Researcher: The target is an SseB protein N-terminal domain-containing protein from Bacillaceae.

Target sequence: MKYTFNLLEKSLIEAMKDNKKIAQFYKTLMNSNLWLVVSSEHGASDILIAEHYVQTMKSAAYRYLPVFSSKYPIEQMLKDEKTVCVSFKDMLPVLNEEIAILLNPDTPLSKLFIPEEIRMLKEDQNYFKQ

Starting binder: SVESLEEVLLFPHDPVTKARFEEVLEEIKDEDLKKRVEELFEEGKEIVIRYVENGGDIEKFKEEKEEKLEKARELVEEYAAQ

Structure prediction before any mutation:
Amino acid sequence: MKYTFNLLEKSLIEAMKDNKKIAQFYKTLMNSNLWLVVSSEHGASDILIAEHYVQTMKSAAYRYLPVFSSKYPIEQMLKDEKTVCVSFKDMLPVLNEEIAILLNPDTPLSKLFIPEEIRMLKEDQNYFKQ
Amino acid sequence: SVESLEEVLLFPHDPVTKARFEEVLEEIKDEDLKKRVEELFEEGKEIVIRYVENGGDIEKFKEEKEEKLEKARELVEEYAAQ
């Protein structure tokens, strides 16, 4: 775990402690950059983001796009992986209706965004301007 | 649903999970199972909050979480069987 949380991570922690702060977290997220893991080989399920094919994972329920709020967990768990930094706002339009986002897998700062939540984020522009 | 129970037990700390958790609890018929699900949900949330507030070793967090996930799988199987 990194020693100092960034703004996005702090807003998530505040929302964990007080769910009324979820709107502040979403607003921060829409203005944040996230790291994605670049795929070394092009697979049938790969997604093209920022001119790179990126890794996804599959479970029984969803295909997941793993994203990271900082490079610290990547450096600790994924030492040799190539990454790309992308604005969250810019990645939303390229996701199809069946993919989920998994923020910070296997950490205390993890959050699953199911496809319904992603659709809500795409459509509710006024929610994020507060 | 089985998927909903799995999700709330995996991410009890997620700020949007409370409403989904309440819906899942209403679907549980066995009162003993309902109580055990409630206890596991609160324990899961407490582990995460403790870690982010007090810091700690990520490997210890993973160990505590894996113990909880083993219990969660058992509860999910019981839910599916009701």

Modeller: All structures and binding changes here are computed, reflecting how a prediction rates each variant's interface, and none is measured.

Researcher: Round one mutates the binder with H13K/V48I/Y51F/K65Y. H13 packs on target M16 and hydrogen-bonds to target S110, which K65 grazes. V48 and Y51 rest on target P108. What happens?

Modeller: It ranks far worse, with no reliable pose. Lysine may be unable to reproduce the histidine's hydrogen bonds, but four simultaneous mutations leave the cause open.

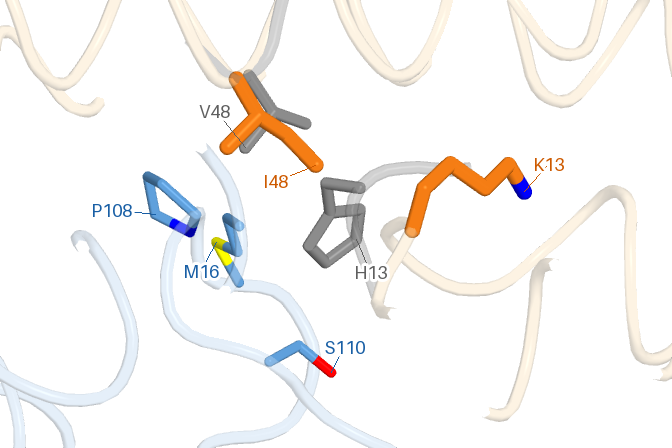
H13K and V48I near target M16, P108 and S110, with old side chains gray, new ones orange and target residues blue. Here and below, any dashes link polar atoms that lie close in one sampled model; a bond that most other predictions lack is treated as absent in the text.

Researcher: Next is E7S/D14E/Y51F/V52A. E7 brushes target Y62, L112 and I114, D14 forms a salt bridge with target K111, and Y51 and V52 meet target P108 and I13, respectively.

Modeller: The modelled interaction gets much weaker, and the binder's placement becomes uncertain. Glutamate keeps the charge but adds length, while alanine removes hydrophobic bulk. Either could matter.

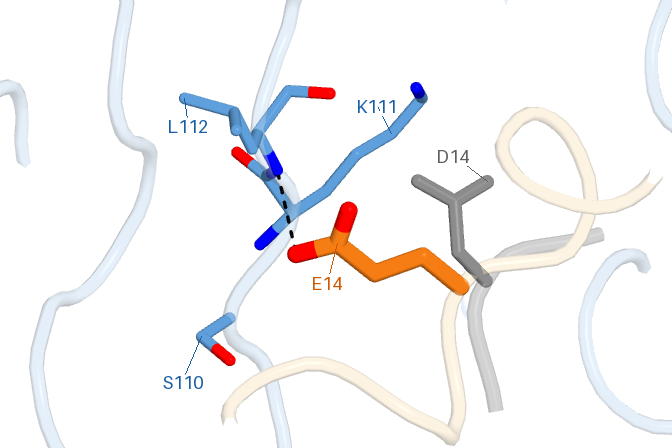
D14E beside target S110, K111 and L112.

Researcher: What about E7Y/H13E/K45E/I49K? E7 and H13 start as before, I49 packs on target M16, and K45 just reaches it.

Modeller: The set is predicted to be very harmful, leaving no dependable pose. Placing charges at 13 and 49, against a greasy methionine, is a plausible cost.

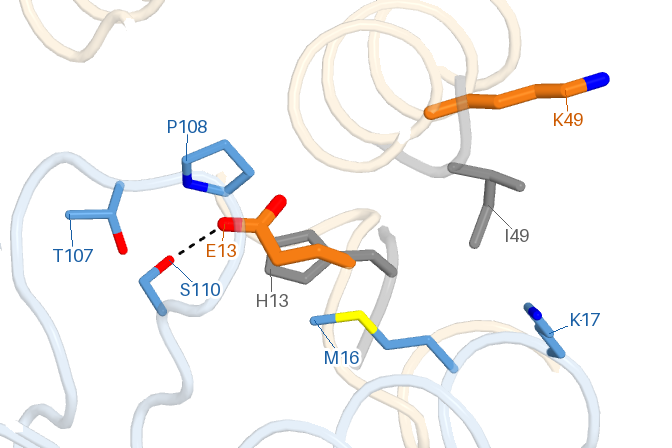
H13E and I49K with target M16, K17, T107, P108 and S110.

Researcher: Round four is E53A/F61M/K62I/K65A. E53 lies against target K17 and F61 against target T107 and P108. The lysines skim target D106 and S110.

Modeller: This ranks far below the baseline, without a settled binding mode. Losing the flat ring over the target's proline might contribute, though nothing isolates it.

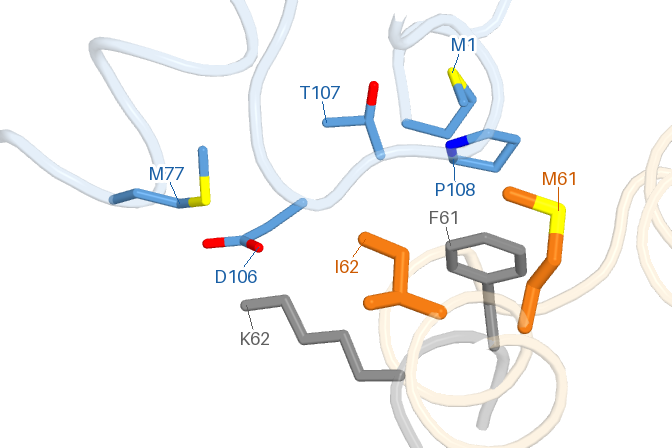
F61M and K62I, overlaid on the earlier pose, with target M1, M77, D106, T107 and P108.

Researcher: And H13M/K18D/I49L/Y51F? H13 bonds to target S110 and shares target M16 with I49. K18 grazes target N19, and Y51 covers target P108.

Modeller: The modelled interaction weakens, and the pose shifts. M13 keeps target M16 but loses the hydrogen bonds, L49 only brushes target K17, and D18 has no stable partner. F51 adds target F5 and I74, and new hydrogen bonds form to the target's backbone, but these gains apparently fall short of the losses.

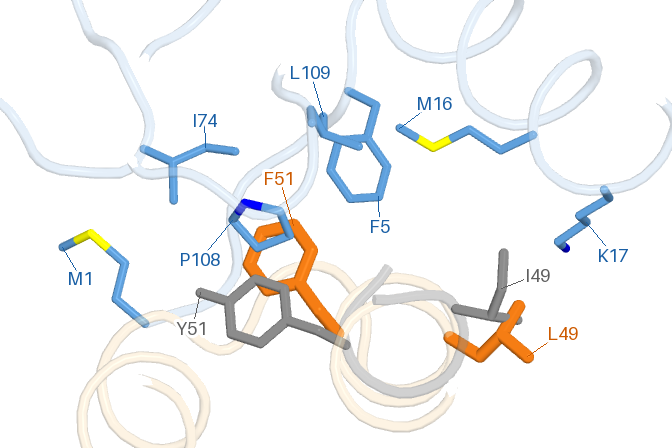
Y51F and I49L among target M1, F5, M16, K17, I74, P108 and L109.

Researcher: Round six tries E7D/D14E/K45I/I58A. D14 pairs with target K111 and I58 packs on target P108, while E7 and K45 touch the target only lightly.

Modeller: It ranks much worse, and no trustworthy pose emerges. D14E is again involved, but alanine at 58 also removes packing surface, so the cause is unclear.

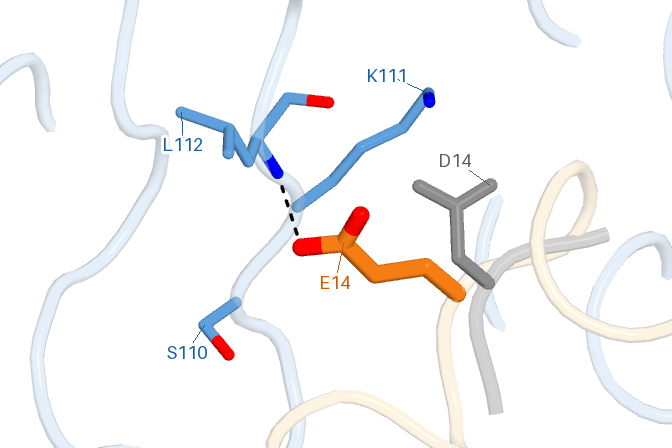
D14E next to target S110, K111 and L112.

Researcher: Then E7S/F11M/D14E/R20L? F11 sits on target L102 and L112, D14 has its salt bridge, and E7 and R20 both graze target I114.

Modeller: The prediction is a much weaker interaction, with the binder's position unresolved. Every D14E variant has fared badly, hinting that the acid's reach matters, although other mutations always accompany it.

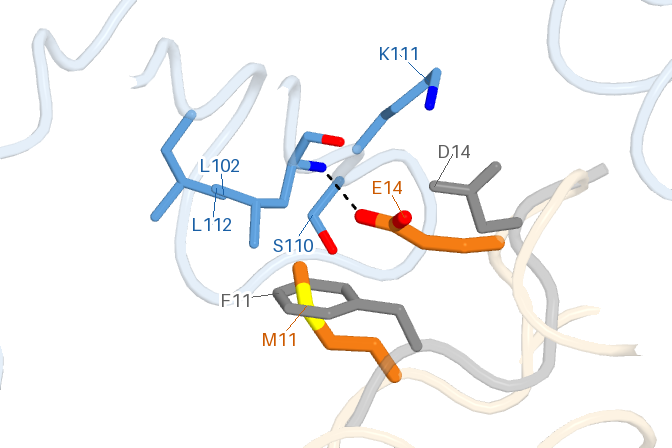
D14E and F11M with target L102, S110, K111 and L112.

Researcher: Round eight is D14L/I49T, changing the partners of target K111 and M16.

Modeller: That pair is predicted to be strongly harmful and yields no convincing pose. Leucine cannot form a salt bridge, and threonine offers methionine less hydrophobic surface, so both are suspects.

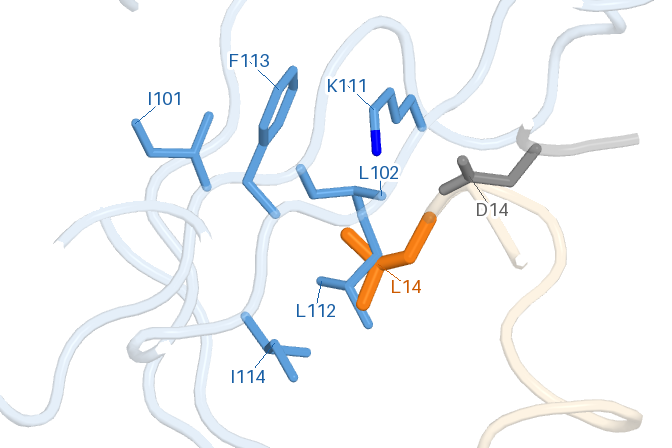
D14L, overlaid on the earlier pose, with target I101, L102, K111, L112, F113 and I114.

Researcher: How does F11I/I58L fare? F11 packs on target L102 and L112, and I58 on target P108.

Modeller: It ranks worse. I11 hardly reaches target L112, while L58 settles on target Y72, Q76, M77 and T107. The pose moves, and binder H13 loses its hydrogen bonds to target S110. The aromatic ring at 11 may help hold that binder loop in place.

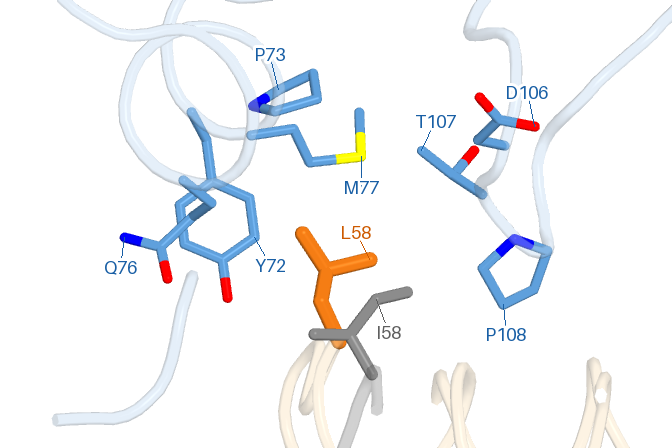
I58L with target Y72, P73, Q76, M77, D106, T107 and P108.

Researcher: Round ten is V48L/Y51D/I58F/K62H. The first three positions surround target P108, and K62 skims target D106.

Modeller: The modelled interaction becomes far weaker, with no reliable placement. An acid beside the proline and larger side chains around it could each disrupt the fit.

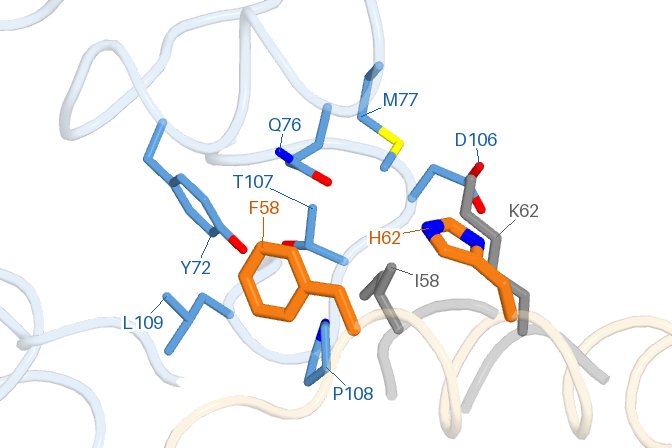
I58F and K62H near target Y72, Q76, M77, D106, T107, P108 and L109.

Researcher: What of D14Y/F61Y? D14 pairs with target K111, and F61 lies on target T107 and P108.

Modeller: It ranks far worse and lacks a credible pose. Tyrosine at 14 gives up the negative charge, a likely cost, though the added hydroxyl at 61 cannot be cleared.

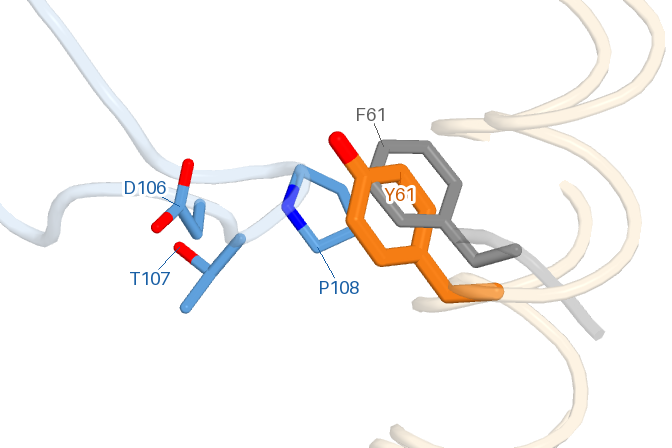
F61Y beside target D106, T107 and P108.

Researcher: Round twelve brings I49F/V52I in the binder's third helix. I49 touches target M16, and V52 touches target I13.

Modeller: The modelled interaction gets stronger, and both mutations enter the baseline. F49 packs on target M16 and K17, while I52 reaches target F5, I13, M16, P108 and L109. Binder E53 loses its contact with target K17. The larger side chains probably fill this hydrophobic patch more completely, though their separate shares are unknown.

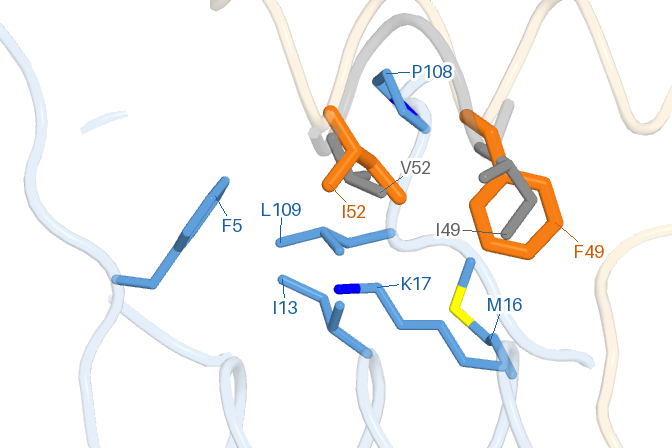
V52I and I49F among target F5, I13, M16, K17, P108 and L109.

Researcher: On that baseline, what does E3K/P15A/F49L/K65Y do? E3 has no lasting contact, and K65 grazes target S110. P15 nestles against target L12, A15, M16 and I22, its backbone bonding to target N19. F49 covers target M16 and K17.

Modeller: It is predicted to be harmful, so the baseline stands. K3 gains target A61 and Y62, but Y65 finds no steady partner. Binder A15 loses target L12, M16 and the hydrogen bond, and L49 scarcely meets M16. Thinner packing around that methionine is a reasonable explanation.

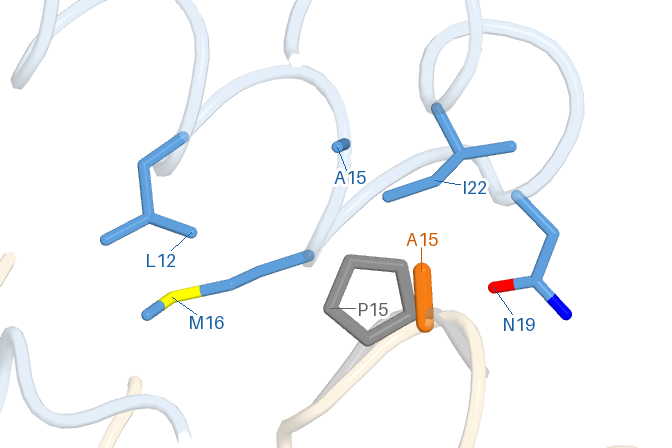
P15A with target L12, A15, M16, N19 and I22.

Researcher: Round fourteen is V16L/E53D/I58L/K62R. V16 packs on target I22, and E53 has no steady partner. I58 now only brushes target D106 and P108, and K62 grazes D106.

Modeller: It ranks better, and all four carry forward. D53 forms a salt bridge with target K17, L58 packs on target Q76, M77 and T107, and R62 also meets M77. L16 only lightly touches target I22, Y26, K111 and E117. The charge pair and wider packing plausibly help. I58L also appeared in the weaker prediction of round nine, so its value may depend on its companions.

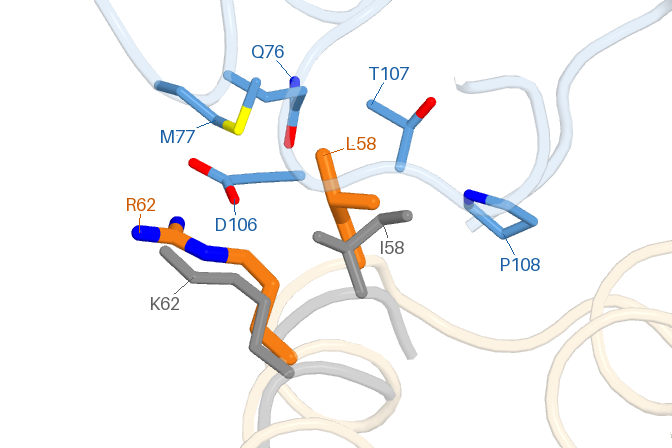
I58L and K62R near target Q76, M77, D106, T107 and P108.

Researcher: What about F49Y/I52R? F49 lies on target M16 and K17, and I52 on target F5, I13, M16, P108 and L109.

Modeller: The modelled interaction gets much weaker. Y49 keeps only target K17, and R52 packs only on target I13, with its positive charge close to K17. Lost hydrophobic packing and charge repulsion probably outweigh the contacts gained by binder H13 and V48.

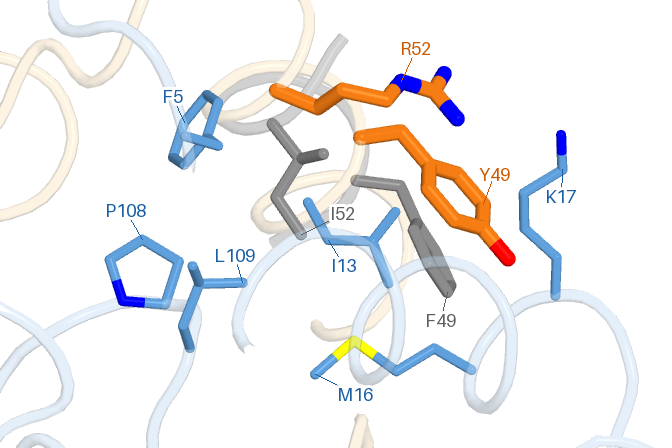
I52R and F49Y with target F5, I13, M16, K17, P108 and L109.

Researcher: Round sixteen is E6A/F61H. E6 makes no stable contact, while F61 spans target D106, T107 and P108.

Modeller: The pair ranks below the baseline. A6 still has no partner, and H61 retains only target P108. Despite new hydrogen bonds elsewhere, binder I52 loses target F5 and P108, and binder R62 loses target M77. The smaller, more polar ring seems the likelier cause.

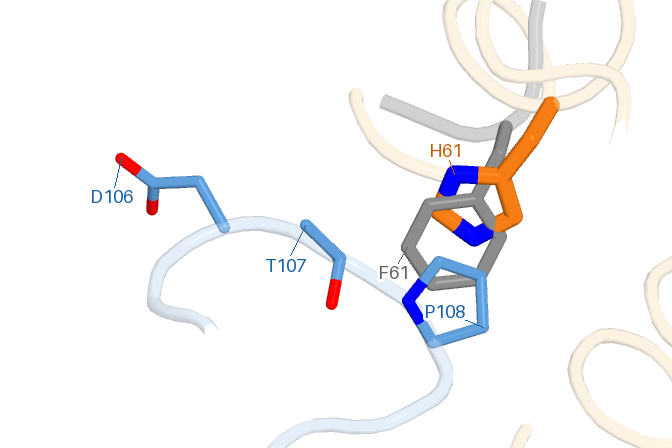
F61H beside target D106, T107 and P108.

Researcher: Which design is best overall?

Modeller: The one from round fourteen, carrying V16L/I49F/V52I/E53D/I58L/K62R. It ranks far better than the start and has a confidently predicted interface.

Final binder: SVESLEEVLLFPHDPLTKARFEEVLEEIKDEDLKKRVEELFEEGKEIVFRYIDNGGDLEKFREEKEEKLEKARELVEEYAAQ

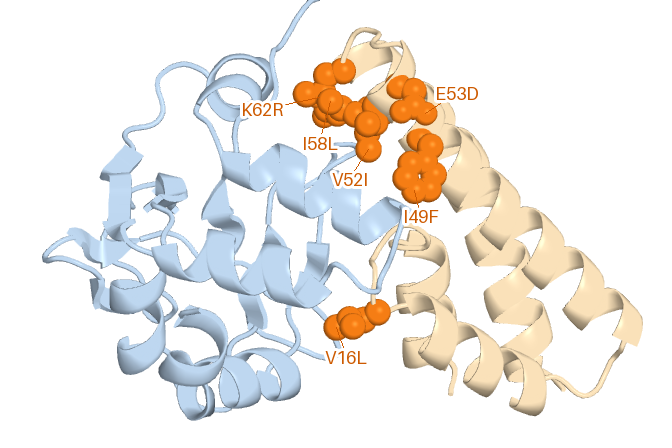
The final complex, with the target pale blue, the binder pale orange and side chains that differ from the start as orange spheres.

Researcher: What does this target want from a binder?

Modeller: The predictions favor hydrophobic coverage of target M16, P108 and their neighbours. On the binder, that means phenylalanine at 49 and isoleucine at 52, with V48, Y51 and F61 around the proline, and L58 and R62 extending to target M77.

They also favor keeping the binder's loop intact: aromatic F11 on target L102 and L112, H13 hydrogen-bonded to target S110, and P15 against target M16 and I22. Short acids at 14 and 53 suit target K111 and K17.

The changes to avoid appear to be replacing D14, shrinking the side chains at 11, 49, 52 or 61, and putting charges into the hydrophobic patch, especially a positive one near target K17. Because every round combines mutations, these individual preferences remain inferences.